Researcher: Which surface does this nanobody cover on its target, a glycosyltransferase family 2 protein from a Candidatus Parcubacteria bacterium?

The target is MQNFQQDLPKVSVIIPTYNRPALIQRAIKSVLNQTHQNFEIVIVDDSPNDETEKVVKSFNDQRIKYIKNKERKGLSAARNQGIKASDPQSKYIAFLDDDDEYLPILLEKAVKKWKKTVRLLWFVPMQK

The starting binder, numbered sequentially along its chain, is QVQLVESGGGSVQAGGSLRLSCAASGSIDNIFLMGWYRQAPGKQRELVAAIIINGRAVYADFVKGRFTISRDNAKNTVYLQMNSLKPEDTAVYYCKADDILSLLTDEDYYYWGQGTQVTVSS

Predicted starting complex, target first:
């Protein structure tokens, strides 16, 4: 059973965040609870203090990467930093806002849909 | 705005090598993808190779291991090492850079270099 996880495509989920330690926790949990488990989470934190960092590190999950900026870079730059830090072996890249969450089967359904296209990068639409 | 400056083109005999360079400058913080396209006379511009800022590279099928794309993040420069060149590789080679806004909106946000000529003689 564990061998089939290596056949699933890896997804890098990029979460930019600014000063929202409670909401980032919910966003992270929604990815950890996905039926599709071959992922990494790349957090790009523009927050002015350490509160968000403490929450992110408390998950103690090796699939979570955390990047802290000393000054606010802005949303587009933070997403680009997330891409830069993501695993080059990931087949797909997805974005999740720190105030949003994925439904449990979202990545599984998205990966099935994406198999029929050839693209350098796939991105899951945000729900707002 | 982003400016792209290509260099390294020229003339070479079949079987030879060239290394193309593309230096990016300006407002580059949002550039997530850079690559090389080529256009021979009377043909459409076609992808040769592209590299994401995380290091993942893709190649057109006709490359067949002869070309290698790489990125120097410190210099904001992308290279195309072209080995085992064939006369069919004769074209103008263009650098392209894509802004992440191309993923986030319905509009295309990309930049082209002015091109560098590659000529491969038999």
């Amino acid at each position: 059973m564990q061998n089939f996880q290596q056949d699933l495509p890896k997804v890098s989920v990029i979460i930019p965040t600014y000063n929202r330690p409670a909401l980032i926790q919910r966003a992270i949990k929604s990815v950890l609870n996905q039926t599709h488990q071959n992922f990494e989470i790349v957090i790009v934190d523009d927050s002015p203090n350490d509160e968000t960092e403490k929450v992110v590190k408390s998950f103690n999950d090796q699939r979570i990467k955390y990047i802290k900026n000393k000054e606010r870079k802005g949303l587009s730059a933070a997403r680009n930093q997330g891409i830069k830090a993501s695993d080059p072996q990931s087949k797909y890249i997805a974005f999740l806002d720190d105030d949003d969450e994925y439904l449990p089967i979202l990545l599984e359904k998205a990966v099935k849909k994406w198999k029929k296209t050839v693209r350098l990068l796939w991105f899951v639409p945000m729900q707002k | 705005q982003v400016q792209l400056v290509e260099s390294g083109g020229g003339s070479v005999q079949a079987g030879g090598s060239l290394r193309l360079s593309c230096a990016a400058s300006g407002s580059i913080d949002n550039i997530f993808l850079m690559g090389w396209y080529r256009q021979a006379p009377g043909k459409q511009r076609e992808l040769v190779a592209a590299i994401i800022i995380n290091g993942r590279a893709v190649y057109a099928d006709f490359v067949k291991g002869r070309f290698t794309i790489s990125r120097d993040n410190a210099k904001n420069t992308v290279y195309l090492q072209m080995n085992s060149l064939k006369p069919e590789d004769t074209a103008v080679y263009y650098c392209k850079a894509d802004d992440i806004l191309s993923l986030l909106t319905d509009e295309d946000y990309y930049y082209w270099g002015q091109g560098t000529q590659v000529t491969v003689s038999s």

Modeller: It covers a helix, the following loop and nearby residues. CDR1's backbone hydrogen-bonds to target Asn80, CDR2 spans Ile83 to Lys91 and reaches Leu120, and CDR3 touches Arg79 and Phe95. All structures and outcomes here are computed, not measured.

Researcher: Each trial mutates the best binder so far, the incumbent. What does Phe32Trp + Ile100Tyr do to complex formation?

Modeller: It is predicted to be strongly disfavoured. Binder Phe32 and Ile100 both rest against target Ile83, and the variant has no reliable pose. Larger rings may crowd that helix.

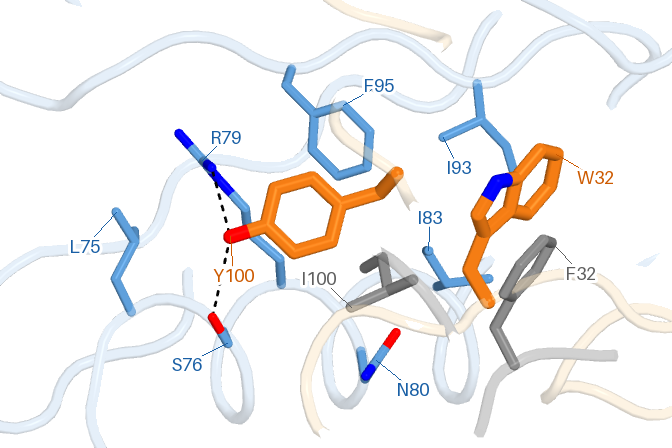
Phe32Trp and Ile100Tyr near target Arg79, Asn80 and Ile83, with old side chains gray, new ones orange and target residues blue. Each close-up shows one of several predicted models, with close polar atoms joined by dashes; the discussion ignores those that don't recur across predictions.

Researcher: Does Ile53Leu + Leu103Glu improve affinity?

Modeller: No, predicted affinity is poorer, with no trustworthy pose. Binder Ile53 packs against target Asn80, Ile83 and Lys84, while Leu103 grazes Ile83 and Phe95. Altered branching or a charge beside hydrophobic residues could be responsible.

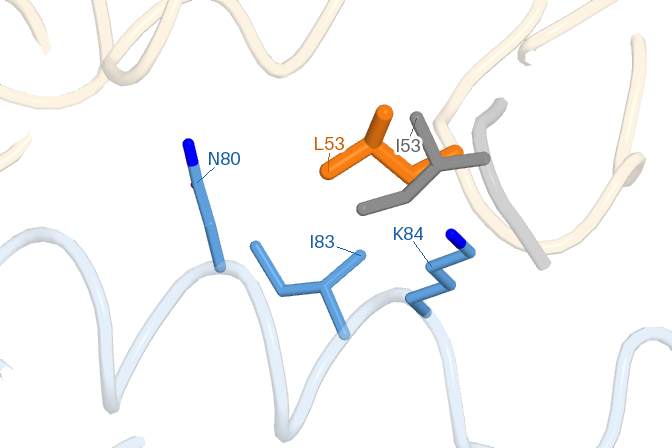
Ile53Leu beside target Asn80, Ile83 and Lys84.

Researcher: Would Phe32Tyr + Leu101Asp be preferred over the incumbent?

Modeller: Yes, it is predicted to bind better and becomes the incumbent. Binder Tyr32 keeps target Ile83 and adds Trp122. In CDR3, Leu101 only brushed target Ser76, whereas Asp101 hydrogen-bonds to it. A polar partner plausibly suits that hydroxyl, though either mutation could supply the gain.

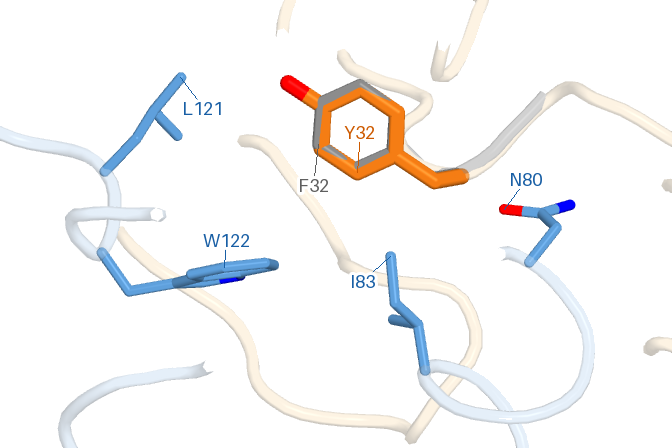
Phe32Tyr near target Ile83 and Trp122.

Researcher: Would Ile52Asp + Leu104Phe compromise the hold?

Modeller: Unlikely; the predicted hold stays about the same, so the incumbent remains. Binder position 52 goes from packing on target Trp122 to grazing it and Ile83, while Phe104 keeps leucine's partners, Arg79 and Phe95. Binder Asn54 trades its hydrogen bond to Ser86 for one to Lys84's backbone. Gains and losses may cancel.

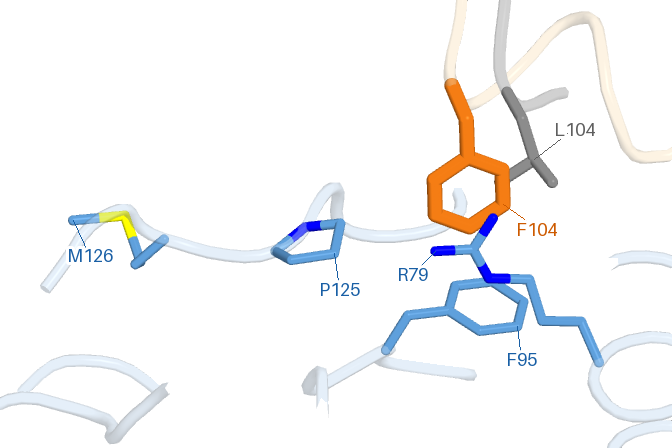
Leu104Phe beside target Arg79 and Phe95.

Researcher: Does binding survive Ile52Val + Asp101Asn + Leu104Ile intact?

Modeller: Yes, predicted binding is about level, and the incumbent stays. Binder position 52 shifts from target Trp122 to Leu121, and 104 keeps Arg79 while exchanging Phe95 for Met126. Asn101 still hydrogen-bonds to Ser76, suggesting that this contact needs no charge.

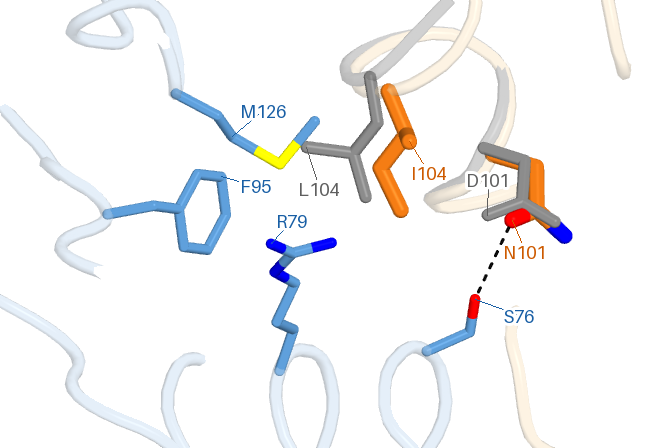
Asp101Asn and Leu104Ile near target Ser76, Arg79, Phe95 and Met126.

Researcher: How does Asp29Gln + Ile31Glu + Leu103Val affect complex formation?

Modeller: It is predicted to be heavily disfavoured, leaving the pose uncertain. Binder residues 29 and 31 bond to target Asn80 through their backbones, and Leu103 touches Val124. New side chains might reshape CDR1, but the contacts single out no cause.

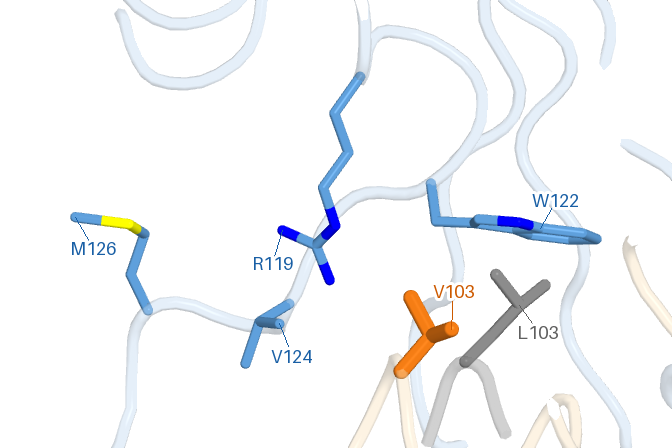
Leu103Val near target Trp122 and Val124.

Researcher: Does Asn30Asp + Leu104Gly give better affinity?

Modeller: No, modelled affinity falls. Binder position 30, previously a glancing contact, gains a backbone hydrogen bond to target Asn80, while Ile31 loses its own. Gly104 has no side chain to cover Arg79 and Phe95, and binder Ile100 leaves Ile83. Lost packing is a plausible cause.

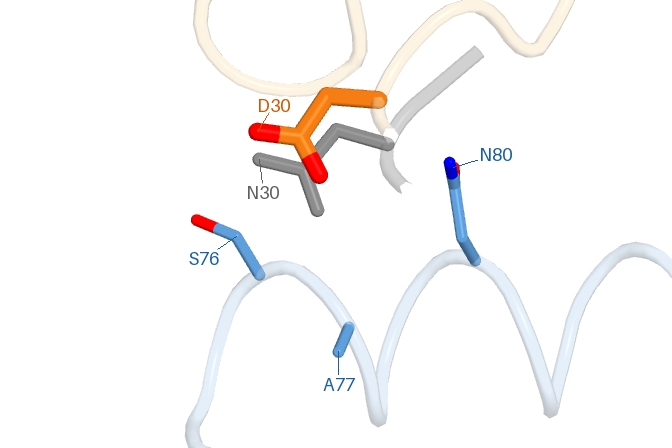
Asn30Asp beside target Ser76, Ala77 and Asn80.

Researcher: Would Asn30Val + Asp101Tyr be preferred?

Modeller: No, the incumbent is predicted to bind far better, and the variant has no dependable pose. Binder Asn30 skims target Ser76, Ala77 and Asn80, and Asp101 bonds to Ser76. This polar spot may reject the branched hydrophobe, the large ring or both.

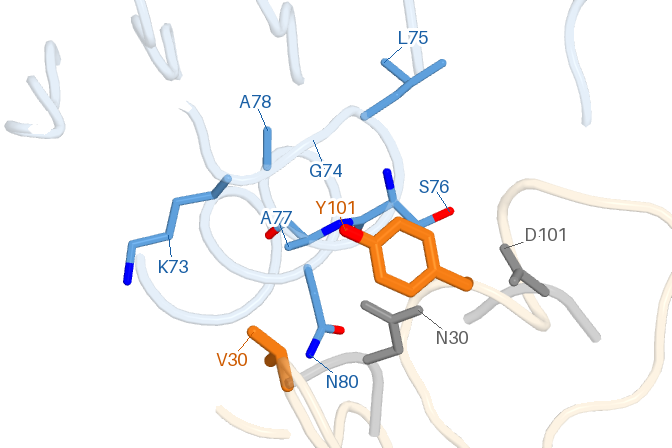
Asn30Val and Asp101Tyr laid onto the earlier design's pose, near target Ser76, Ala77 and Asn80.

Researcher: Would Asn30Ser + Leu104Phe loosen the hold?

Modeller: Unlikely; the hold is predicted to tighten, making this the incumbent. Binder Ser30 settles against target Ser76, which asparagine only skimmed. Phe104 retains Arg79 and Phe95, though binder Leu47 leaves Leu120. Serine may fit more snugly and the ring may pack well, but Phe104 brought no net gain alongside Asp52, so credit stays unassigned.

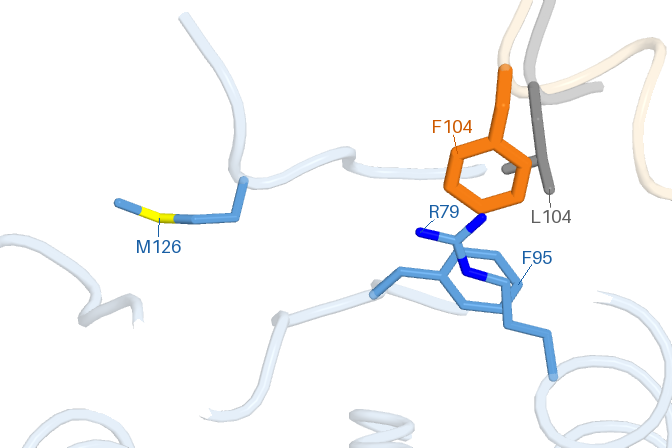
Leu104Phe with target Arg79, Phe95 and Met126.

Researcher: Does binding survive Tyr32Lys + Ile53Glu?

Modeller: No, it is predicted to weaken sharply, with no credible pose. In the incumbent, binder Tyr32 touches target Ile83 and Phe123, and Ile53 touches Ile83 and Lys84. Surrounding Ile83 with charges probably costs more than glutamate could gain from Lys84.

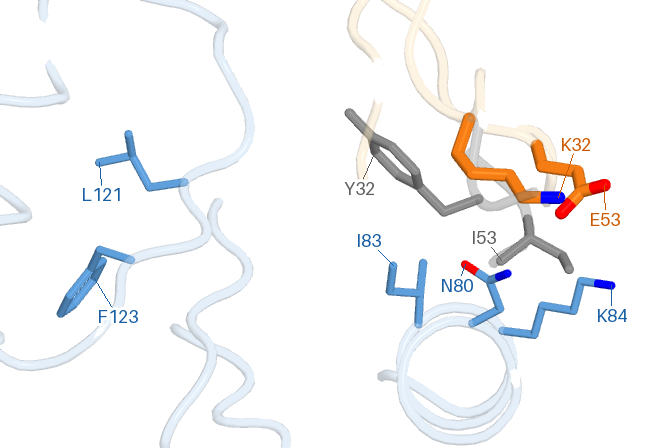
Tyr32Lys and Ile53Glu near target Ile83, Lys84 and Phe123.

Researcher: What does Ile28Thr + Ser30Asp do to complex formation?

Modeller: It is predicted to be about unaffected, and the incumbent stands. Binder position 28 loses a faint contact with target Asn80, and Asp30 only grazes Ser76. Elsewhere, binder Ile52 gains Ile93 and Leu103 gains Phe95, perhaps offsetting losses such as Ile100's contact with Ile83.

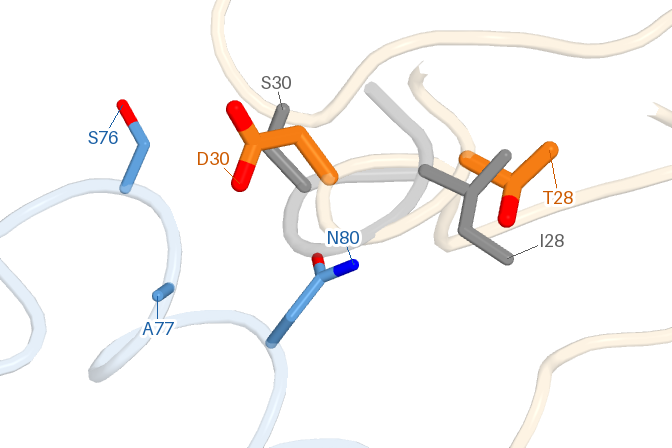
Ile28Thr and Ser30Asp near target Ser76, Ala77 and Asn80.

Researcher: Does Val58Ile + Ile100Val + Leu103Phe improve affinity?

Modeller: Yes, predicted affinity is better, and all three carry forward. Binder Ile58 stays on target Leu120. The smaller Val100 gives up Ile83 but keeps Ser76, Arg79 and Phe95, while position 103 moves from Phe123 to Phe95. Gathering hydrophobic side chains around Phe95 may help, though no mutation is isolated.

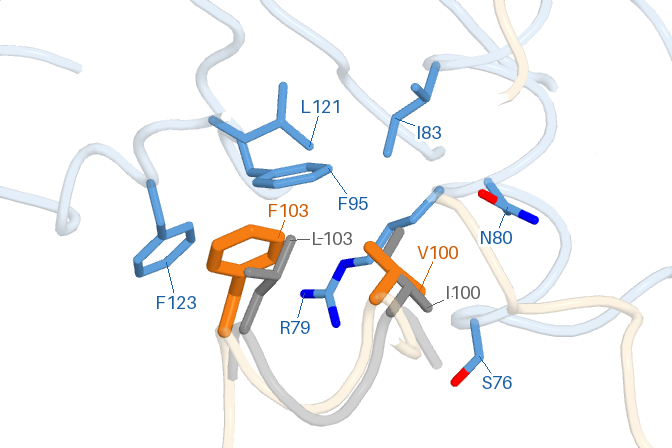
Ile100Val and Leu103Phe near target Arg79, Ile83, Phe95 and Phe123.

Researcher: Would Ser30Asn + Asn54Arg + Arg56Leu be preferred?

Modeller: No, the incumbent is expected to bind much better; the variant's placement is unresolved. Binder Asn54 hydrogen-bonds to target Ser86, and Arg56 to the backbone of Ser90 and Lys91, which leucine's side chain cannot do. Earlier incumbents accommodated Asn30, so the CDR2 mutations are likelier causes.

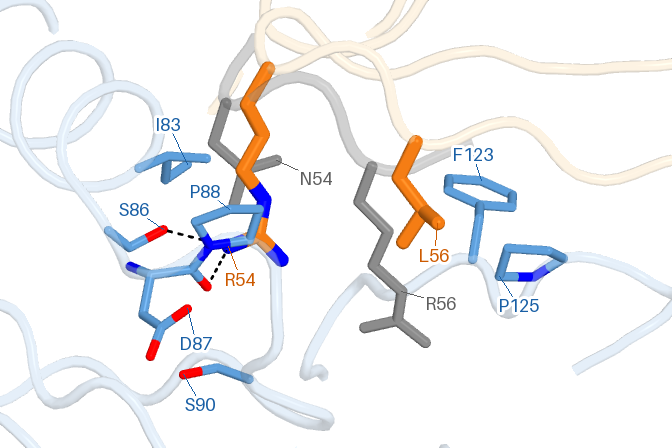
Asn54Arg and Arg56Leu near target Ser86, Pro88 and Ser90.

Researcher: Would Ile31Asn + Tyr32Asn + Ile53Leu compromise the hold?

Modeller: Yes, severely, the prediction suggests, and no pose is convincing. Binder Ile31 bonds to target Asn80 through its backbone, while Tyr32 and Ile53 cover Ile83. Losing the ring may expose that patch, and leucine may fit it poorly.

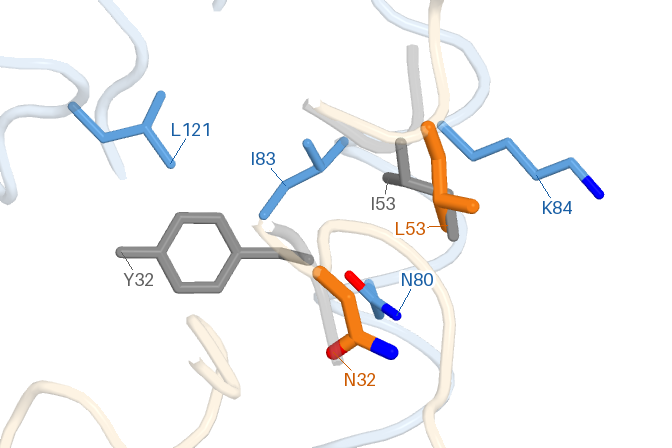
Tyr32Asn and Ile53Leu laid onto the earlier design's pose, near target Asn80, Ile83 and Lys84.

Researcher: Does binding survive Ser30Ala + Ile58Leu + Asp101Trp?

Modeller: No, predicted binding weakens greatly, without a settled pose. Binder Ser30 and Asp101 meet target Ser76, and Ile58 meets Leu120. Tryptophan at 101, like tyrosine earlier, may be too bulky, although both came with other mutations.

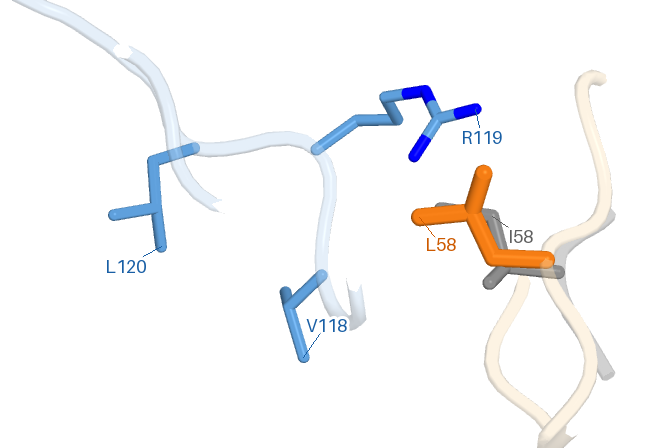
Ile58Leu near target Val118, Arg119 and Leu120.

Researcher: Which design is best overall, and what does this target want?

Modeller: The best carries Asn30Ser + Phe32Tyr + Val58Ile + Ile100Val + Leu101Asp + Leu103Phe + Leu104Phe and is predicted to bind far better than the start.

Its sequence is QVQLVESGGGSVQAGGSLRLSCAASGSIDSIYLMGWYRQAPGKQRELVAAIIINGRAIYADFVKGRFTISRDNAKNTVYLQMNSLKPEDTAVYYCKADDVDSFFTDEDYYYWGQGTQVTVSS

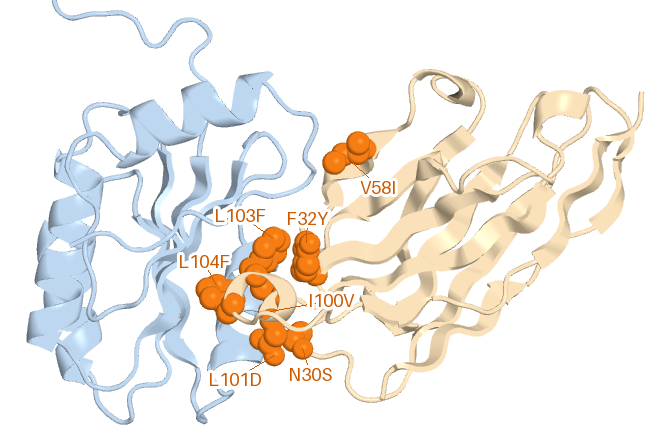
The final complex, with the target pale blue, the binder pale orange and side chains that differ from the start as orange spheres.

Modeller: The predictions favour hydrophobic packing bordered by hydrogen bonds. Binder Tyr32 and Ile53 cover target Ile83, Ile58 meets Leu120, and Val100, Phe103 and Phe104 gather around Phe95. Target Ser76 appears to suit small polar partners: serine at binder position 30, and aspartate or asparagine at 101. Also favoured are keeping CDR1's backbone bonds from 29 and 31 to target Asn80, and the bonds from binder Asn54 and Arg56 to the Ser86–Lys91 loop.

Since the mutations came in groups, the warnings are inferences. The predictions argue against charges at binder positions 32 and 53, leucine at 53, large rings at 100 or 101, and removing the side chain at 104.